# Recognizing a helical face and its neighboring loop on an OsmC family protein

The target is an OsmC family peroxiredoxin from a Thermoprotei archaeon, possibly one domain of it. The binder is a 91-residue minibinder. Both the structures and the binding effects described here come from structure-based prediction, not measurement.

Target sequence: MRVDKMQPELTFHVQVEWDGSTGGEAKLSVQPPLRFDTPRDFGGSEAGYCPEELFLASLAACLTTTFAYLRPKLGLEASSLRINATDRVEFRDGGYMVTEAWMKVKLEVKKGQAELARQCVELAAEYCHVTRSIRRCIPVHLEVEVVEV

Starting design: GVVFLRIRYVIKKQGGFKSDSKDTMMLIAYAADYVEKNPELSDETRNLVEEIRKKLVKGENVEDVLKKLIKELTEFNGDEELIEEVLKVVQ

Folding the sequences together gives this model.
């Protein structure tokens, strides 16, 4: 008998160091390190990625990797996937916060598979652990455009 | 493994494996992954996964094939309590 090796609990680690000015560096599990900084419009040096853009990138990337896991398991034959992610930041309760997010997904799939494609993306959005966690606090809207090729 | 936790969850939540539910679709994904990672499982078990994939592509009901797959996986795992729970819902 074999036991499934996937564990019910996973732990991830990141180390971040301030650069002494307006940005810093994050050491991840894979090289190279990720540089981040404050945009110039907000008084920063813009020597790295804006944290808001990193948030959006993590949201869209989590959807992408979840889709990549699900699609072959469910038999979907997809040739491309692209996501445009946007959020809204508002002043609420004495501070700025993200209040809403959108992900616009466009994918190309084999003829006859458009319905399964929508199901896979919707499932990926529901089971992506980043989206699933954030949806407890704010709406994360999904738009799916499927092109059969 | 997570597939067996998912089986218990789906049974408790739905009383079975309903074809049109996201909970069942996620179970199918975990089951397919489990079959891929356990080479000791039979070719018959792998064929059940392929049959499910074909039915999903066609929008056909997968419940009967999924029940067979889940029964085979739980028997392979050897958790007698889960096997009995599964038999109640697949018969």
């Amino acid at each position: 008998m074999r036991v499934d090796k996937m564990q019910p609990e996973l732990t991830f680690h990141v180390q971040v160091e301030w650069d002494g000015s307006t940005g810093g560096e994050a050491k991840l599990s894979v090289q190279p390190p990720l540089r981040f900084d404050t945009p110039r419009d907000f008084g920063g040096s813009e020597a790295g990625y804006c944290p808001e853009e990193l948030f959006l990138a993590s949201l869209a990337a989590c959807l992408t990797t979840t889709f990549a896991y699900l699609r072959p398991k469910l038999g979907l034959e997809a040739s491309s996937l692209r996501i445009n992610a946007t959020d809204r930041v508002e002043f609420r309760d004495g501070g700025y916060m993200v209040t809403e997010a959108w992900m616009k997904v466009k994918l190309e799939v084999k003829k006859g598979q458009a319905e399964l494609a929508r199901q896979c993306v919707e499932l990926a959005a529901e089971y992506c652990h980043v989206t699933r966690s954030i949806r407890r606090c704010i709406p994360v809207h999904l738009e799916v455009e499927v092109v059969e090729v | 493994g997570v597939v067996f936790l998912r089986i218990r969850y789906v049974i408790k939540k739905q009383g079975g494996f309903k074809s049109d539910s996201k909970d069942t679709m996620m179970l199918i994904a975990y089951a397919a992954d489990y079959v891929e990672k356990n080479p000791e499982l039979s070719d018959e078990t792998r064929n059940l996964v392929e049959e499910i994939r074909k039915k999903l592509v066609k929008g056909e009901n997968v419940e009967d094939v999924l029940k067979k797959l889940i029964k085979e996986l739980t028997e392979f795992n050897g958790d007698e309590e889960l096997i009995e729970e599964v038999l109640k819902v697949v018969q």

The starting design lays its second helix across target helices. Binder M25, M26 and I28 cover nonpolar side chains, including target L70, L74 and L123. Farther along, binder A29 and A32 pack on target K73, while D33 and E36 form salt bridges with it. From helix 3, binder R53 hydrogen-bonds to the backbone of target P72 and K73, L56 packs on L74, and V57 packs on Q113. Helix 1 places V2 against target M6 and R6 against Y127, and F76 in helix 4 packs on target R2.

Substitutions are made in groups on the working design, which changes only when a group is predicted to improve it.

## A29P, Y30F, D33E and E75S

This design changes A to P at position 29, Y to F at position 30 and D to E at position 33, all in helix 2, and E to S at position 75 in helix 4. It ranks worse in the prediction, so the starting design remains the working design. P29 still packs on target K73 and adds L70, and F30 gains packing on Y127. E33 reaches target Y69 with a hydrogen bond but loses D33's salt bridge with K73, a plausible cost. S75 gives up only a marginal contact with M1. Elsewhere, binder R6 loses Y127 and K22 loses its salt bridge with E126.

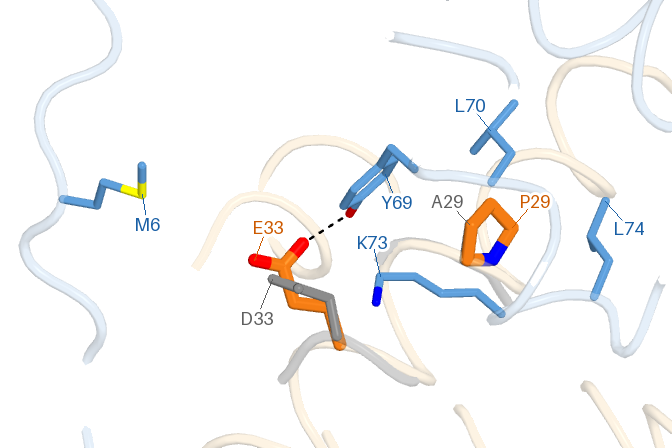
Binder substitutions A29P and D33E near target M6, Y69, L70, K73 and L74, with old side chains gray, new ones orange and target residues blue. Dashes in these pictures mark polar contacts in a single prediction; only those that persist from model to model count as bonds in the text.

## K22R, M26P, A29L and F76I

Three substitutions fall in helix 2: K to R at position 22, M to P at position 26 and A to L at position 29. The fourth is F to I at position 76 in helix 4. Together they are predicted to be very harmful, and none is kept. Before the change, K22 pairs with target E126, M26 packs on L70, L123 and Y127, A29 lies on K73, and F76 covers R2. Afterward the model no longer places the interface reliably. Proline fits poorly in the middle of a helix, so P26 may contribute, but the group does not isolate it.

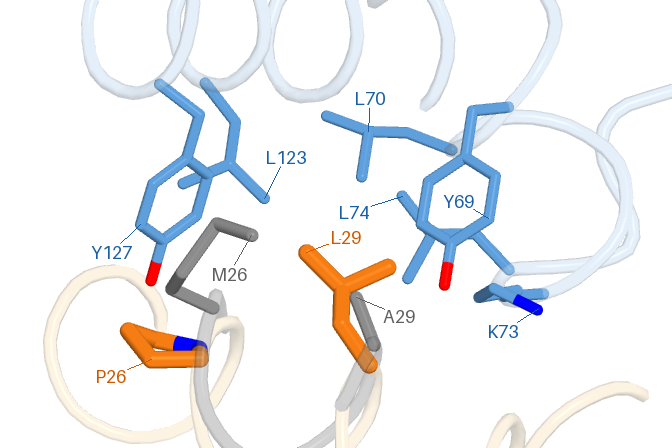
Binder substitutions A29L and M26P beside target Y69, L70, K73, L74, L123 and Y127.

## G1D and M25L

The next design changes G to D at position 1, in the loop at the start of the chain, and M to L at position 25 in helix 2. The calculation finds it harmless, about level with the working design, which stays as it is. G1's slight contacts with target D4 and M6 disappear. M25 packs on target L74, Q119 and L123, whereas L25 keeps only Q119. Both side chains are nonpolar and similar in size, which may be why the exchange is tolerated.

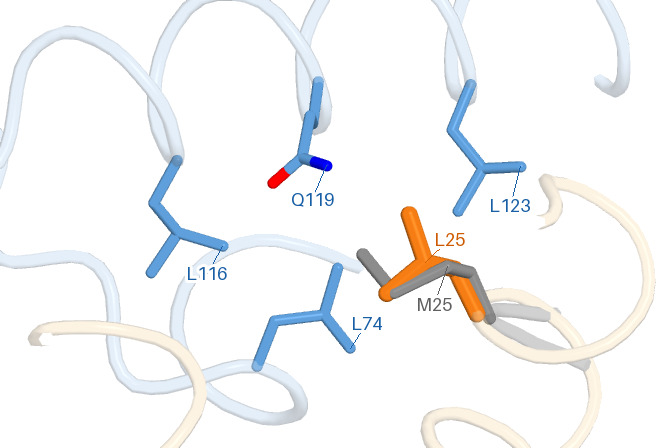
Binder substitution M25L near target L74, L116, Q119 and L123.

## M26Q, Y34E, E36D and G78E

Here M becomes Q at position 26, Y becomes E at position 34 and E becomes D at position 36, all in helix 2, while G becomes E at position 78 in a loop. The group is strongly disfavored by the calculation and is set aside. M26 had packed on target L70, L123 and Y127, and E36 had paired with K73. Y34 had no lasting contact, and G78 only grazed M1. The new arrangement cannot be read with confidence. A likely contributor is the polar Q26, a poorer match than M for the nonpolar L70 and L123.

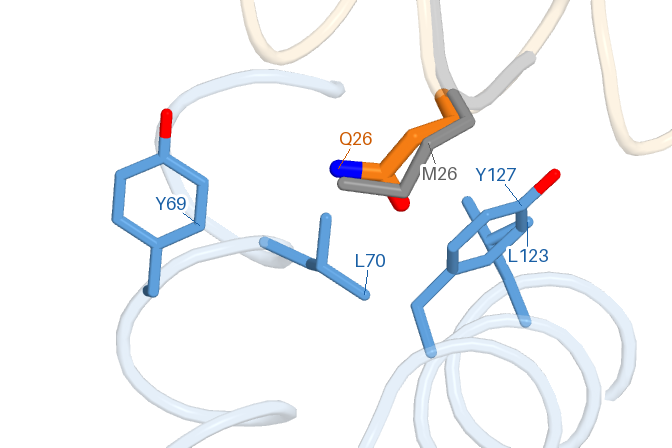
Binder substitution M26Q facing target Y69, L70, L123 and Y127.

## R6Q, M25L, K37N and T74V

This design carries R to Q at position 6 in helix 1, M to L at position 25 and K to N at position 37 in helix 2, and T to V at position 74 in helix 4. Its predicted rank is about the same as before, and the working design does not change. Q6 keeps the hydrogen bond to target Y127 but loses R6's packing. L25 retains L74 and L123 without Q119. N37 drops a faint contact with M6, and position 74 touches nothing steadily in either form. The surviving polar link at position 6 may help explain the small effect.

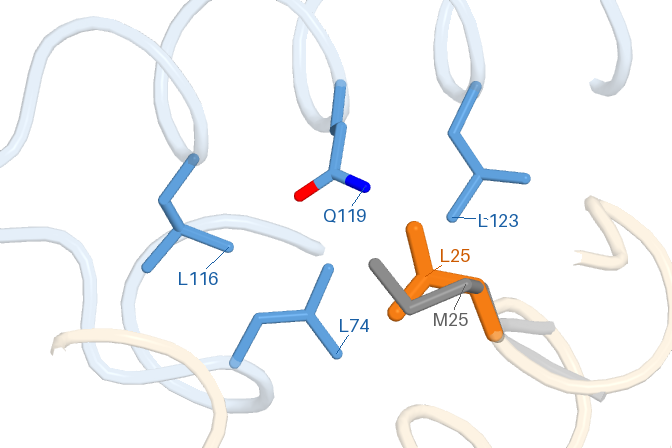
Binder substitution M25L, shown with target L74, L116, Q119 and L123.

## K22E, A32F, E40D and F76L

K to E at position 22 and A to F at position 32 alter helix 2, E to D at position 40 alters a loop, and F to L at position 76 alters helix 4. The design scores far below the working design in the computed ranking, and the substitutions are dropped. K22 had packed on target L123 and paired with E126, A32 had packed on K73, and F76 on R2; E40 had no steady contact. No trustworthy new contacts emerge. F is much bulkier than A, so position 32 may lack room beside K73, though the other changes could matter equally.

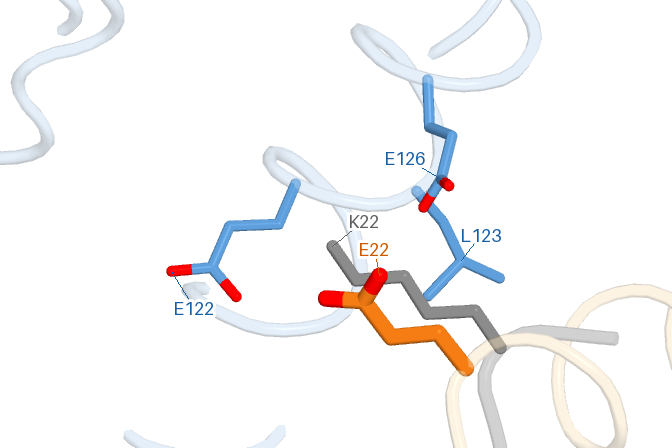
Binder substitution K22E near target E122, L123 and E126.

## V2F, Y30I, E36D and R53F

The substitutions are V to F at position 2 in helix 1, Y to I at position 30 and E to D at position 36 in helix 2, and R to F at position 53 in helix 3. This combination is predicted to be severely harmful, leaving the working design in place. V2 had packed on target M6, Y30 had brushed Y69, and E36 had paired with K73. R53 had hydrogen-bonded to the backbone of P72 and K73 while packing on L74 and G75. The new interface is not reliably modelled, but F53 has no side-chain group for such hydrogen bonds, a possible part of the loss.

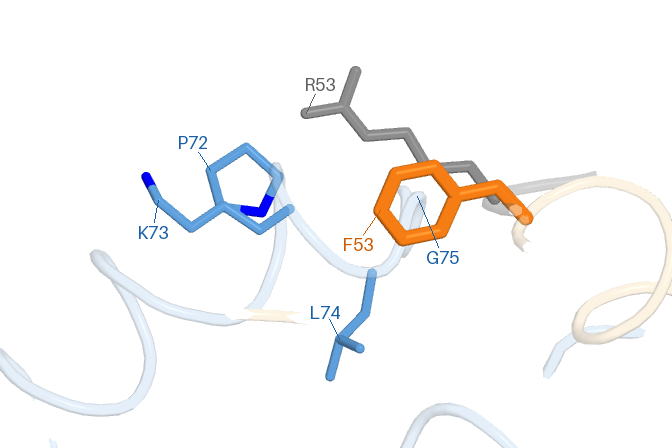
Binder substitution R53F at target P72, K73, L74 and G75.

## R53E, L56A, V57E and E75L

Helix 3 takes R to E at position 53, L to A at position 56 and V to E at position 57; helix 4 takes E to L at position 75. The design ranks far worse by prediction and is not adopted. The original R53 held the backbone of target P72 and K73, L56 packed on L74, V57 packed on Q113, and E75 made slight contact with M1. Their replacements have no dependable placement. A56 offers less nonpolar surface to L74 than L56 did, which may contribute, but three neighboring changes cannot be separated.

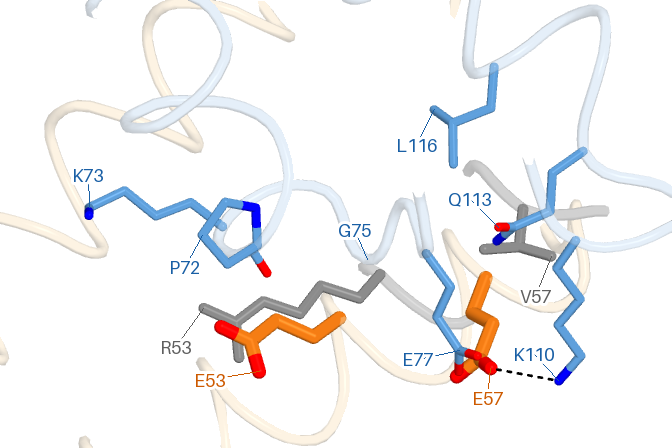
Binder substitutions R53E and V57E around target P72, K73, G75, E77, K110, Q113 and L116.

## R6L, A29L, K37Y and L56F

Four helix positions change: R to L at 6, A to L at 29, K to Y at 37 and L to F at 56. The calculation heavily disfavors the set, and the working design stands. R6 had both packed on and hydrogen-bonded to target Y127, A29 had rested on K73, K37 had touched M6 lightly, and L56 had packed on L74. The substituted interface is too uncertain to interpret. The added bulk of L29 may crowd the helix against K73, but no single substitution can be blamed.

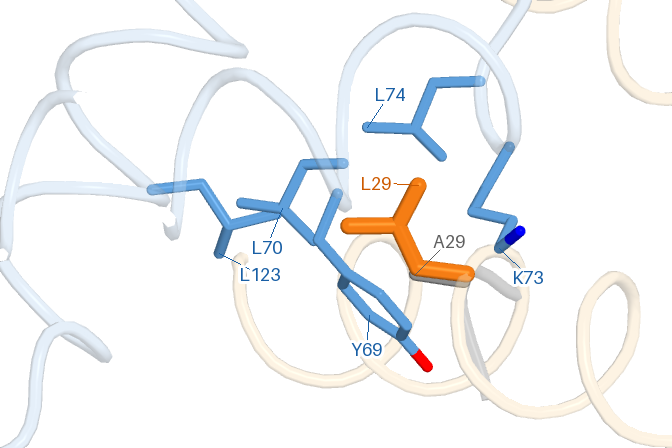
Binder substitution A29L, laid onto the earlier design's pose, with target Y69, L70, K73, L74 and L123.

## V2L, A32Y, F76Q and N77Q

V to L at position 2 is in helix 1, A to Y at position 32 in helix 2, and F to Q at position 76 and N to Q at position 77 in helix 4. The design scores below the working design in the prediction, so nothing carries forward. L2 still packs on target M6, and Y32 still packs on K73. Q76 replaces F76's packing on R2 with a backbone hydrogen bond, while Q77 only grazes R2. V57 gains G75, but M25 loses L123, and both D33 and E36 lose their salt bridges with K73. The large Y32, lying between those two acids in sequence, may disturb them.

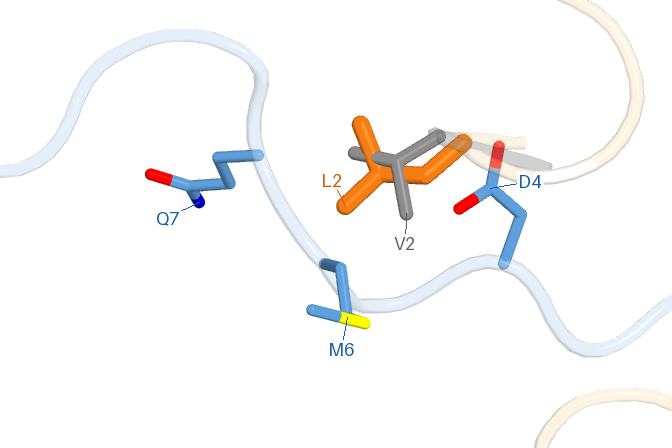
Binder substitution V2L beside target D4, M6 and Q7.

## V3F and D23E

V to F at position 3 is in helix 1, and D to E at position 23 is in helix 2. The pair is computed to be neutral, and the working design is retained. V3 had no steady contact; F3 slightly touches target D4. D23 had hydrogen-bonded to Y127, whereas E23 loses that bond and sits near the like-charged E126. Binder Y30 gains packing on target Y69, which may offset some of the loss.

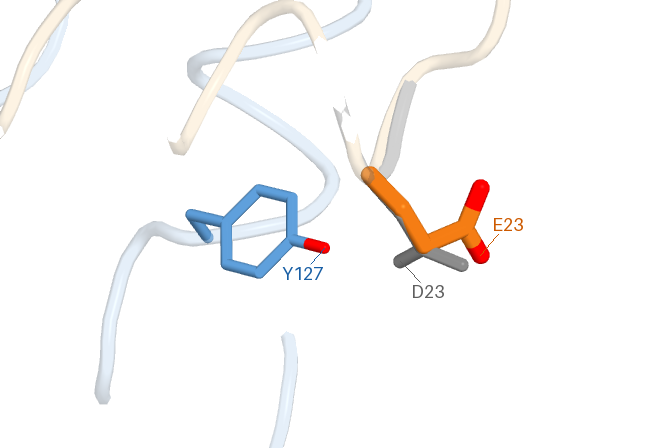
Binder substitution D23E near target Y127.

## V2A and L56F

This design combines V to A at position 2 in helix 1 with L to F at position 56 in helix 3. It is predicted to be harmful, and the working design remains unchanged. A2 gives up V2's packing on target M6 for a faint contact with Q7, consistent with its smaller side chain. F56 still packs on L74, but nearby R53 loses its hydrogen bond to the P72 backbone and its packing on G75, while V57 loses Q113.

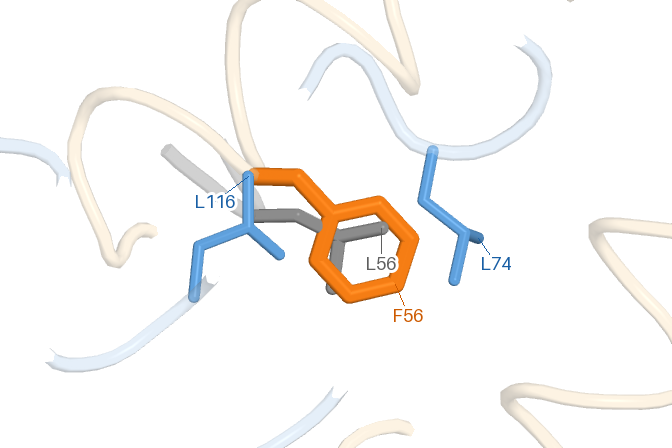
Binder substitution L56F against target L74 and L116.

## K22R, M25L, I28L and A32F

All four substitutions lie in helix 2: K to R at position 22, M to L at position 25, I to L at position 28 and A to F at position 32. The predicted outcome is far worse, and the group is rejected. The originals had paired with target E126, packed on L74, Q119 and L123, packed on L74, and packed on K73, respectively. The new contacts cannot be trusted. Three changes preserve charge or nonpolar character; A32F adds the most bulk and may be the hardest to fit.

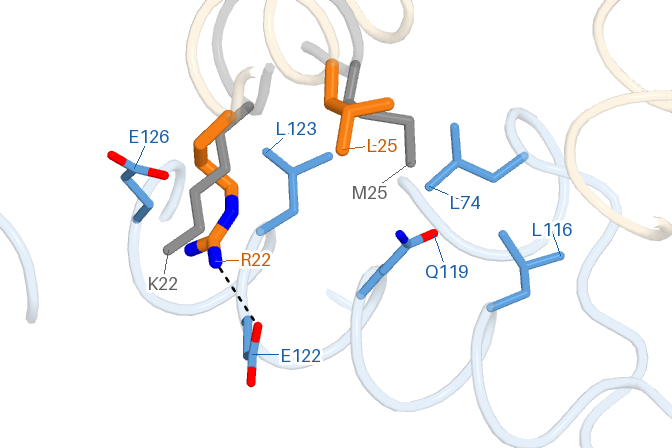
Binder substitutions K22R and M25L near target L74, L116, Q119, E122, L123 and E126.

## K22P and G59Q

K to P at position 22, near the start of helix 2, joins G to Q at position 59 in a loop. The calculation favors this design, and both substitutions enter the working design. P22 loses K22's salt bridge with target E126 and keeps only slight contact there and with L123. G59 had touched nothing steadily; Q59 packs on E115 and hydrogen-bonds to Q119. F4 gains packing on D4, while M25 loses L123. The new polar contact from Q59 may outweigh the losses, though P22's share is unresolved.

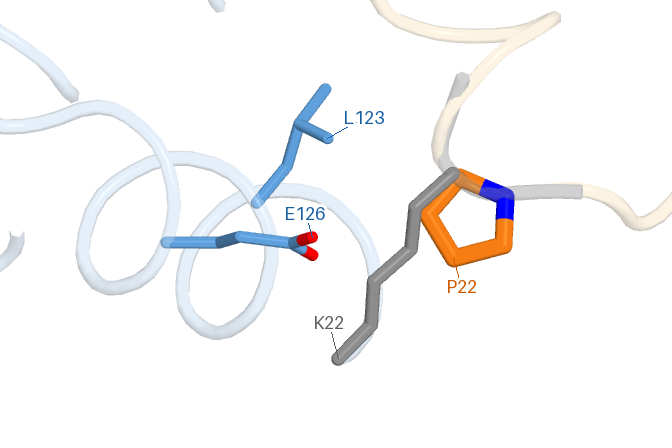
Binder substitution K22P near target L123 and E126.

## G1D, V3F, R6F and D23E

Onto that design go G to D at position 1 in the opening loop, V to F at position 3 and R to F at position 6 in helix 1, and D to E at position 23 in helix 2. The result ranks better in the prediction, and all four are carried forward. D1 trades G1's backbone hydrogen bond to target D4 for slight contact with K5. F3 still lacks a steady contact. F6 keeps packing on Y127 without R6's hydrogen bond, and E23 loses D23's bond to Y127. P22 gains E126, M25 regains L123, and F4 loses D4. Aromatic F6 can suit aromatic Y127, but the gain belongs to the group.

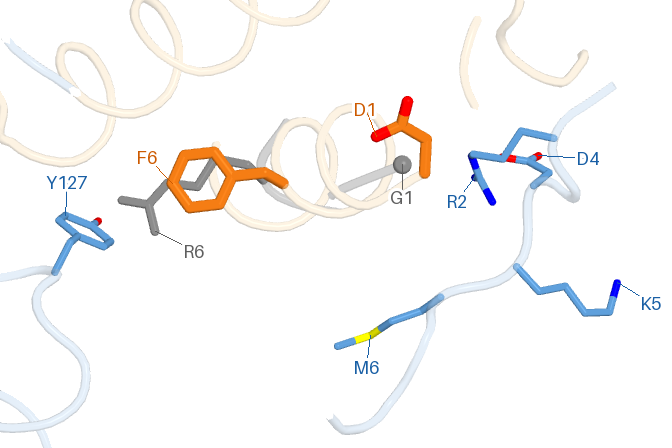
Binder substitutions G1D and R6F near target R2, D4, K5, M6 and Y127.

## L5E, Y9E, M25L and R53K

Helix 1 receives L to E at position 5 and Y to E at position 9, helix 2 receives M to L at position 25, and helix 3 receives R to K at position 53. The design scores above its predecessor in the calculation, and all four substitutions are kept. E5 loses a slight contact with target M6, and position 9 touches nothing before or after. L25 retains Q119 and L123. K53 keeps a hydrogen bond to the P72 backbone, loses the one to K73, and packs on K73, L74 and G75. D1 now packs on K5 and hydrogen-bonds to the M6 backbone, while V2 and M6 join backbone to backbone. F6 loses Y127, and P22 loses E126. Opposite charges on D1 and K5 may help, but the contacts do not explain the part played by E5 or E9.

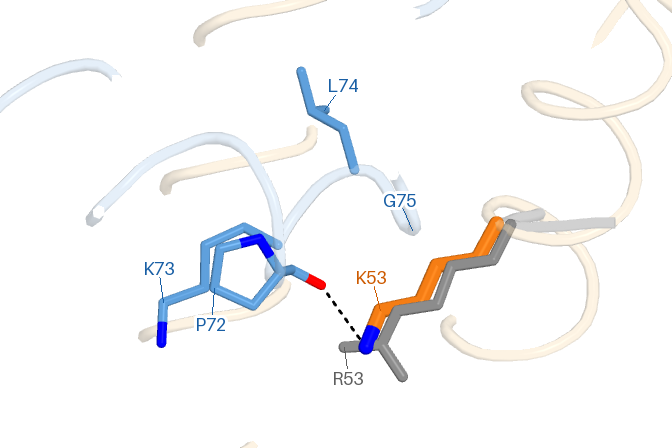
Binder substitution R53K at target P72, K73, L74 and G75.

## The best predicted design

This last working design is the overall best, predicted to rank far above the starting design, with a confidently modelled interface.

Final design: DVFFEFIREVIKKQGGFKSDSPETLMLIAYAADYVEKNPELSDETRNLVEEIKKKLVKQENVEDVLKKLIKELTEFNGDEELIEEVLKVVQ

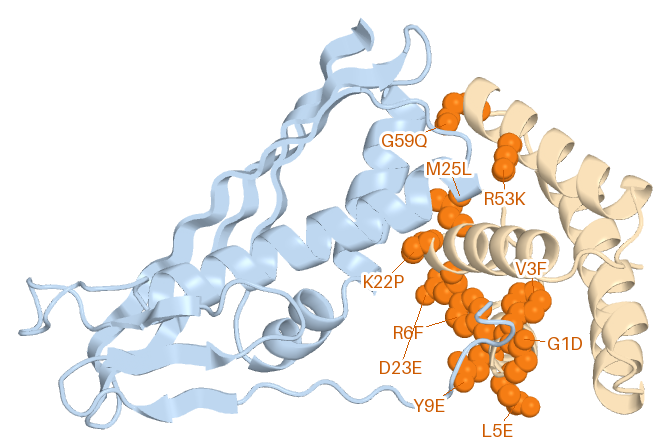
The whole final complex, with the target pale blue, the binder pale orange and the side chains that differ from the start shown as orange spheres.

## What this target wants from a binder

The predictions favor a nonpolar helix 2 surface against target L70, L74, L123 and Y127. M26 and I28 supply it, and position 25 accepts M or L in several settings. Both replacements at M26, P and Q, fall in strongly disfavored groups.

Around target K73, the favored pattern is small A at positions 29 and 32 with acids D33 and E36. Larger side chains at 32, P or L at 29, and exchanges between D and E at 33 or 36 all occur in disfavored groups, so caution is sensible even though no single change is isolated.

On helix 3, position 53 favors a positively charged side chain that can hydrogen-bond to the P72 backbone: R and K both serve, while F and E appear only in far worse groups. L56 suits L74, and V57 packs on Q113. At position 59, polar Q is favored for reaching E115 and Q119.

Near the target's first residues, V2 suits M6, and D1 can engage K5 and the M6 backbone. The salt bridge from K22 to E126 appears dispensable, since P22 belongs to the best design. Position 6 tolerates Q or F in some groups, so its original hydrogen bond to Y127 is not a firm requirement. Overall, the predictions favor preserving the nonpolar core and the acidic grip on K73, and advise against adding bulk where the helix lies close to that lysine.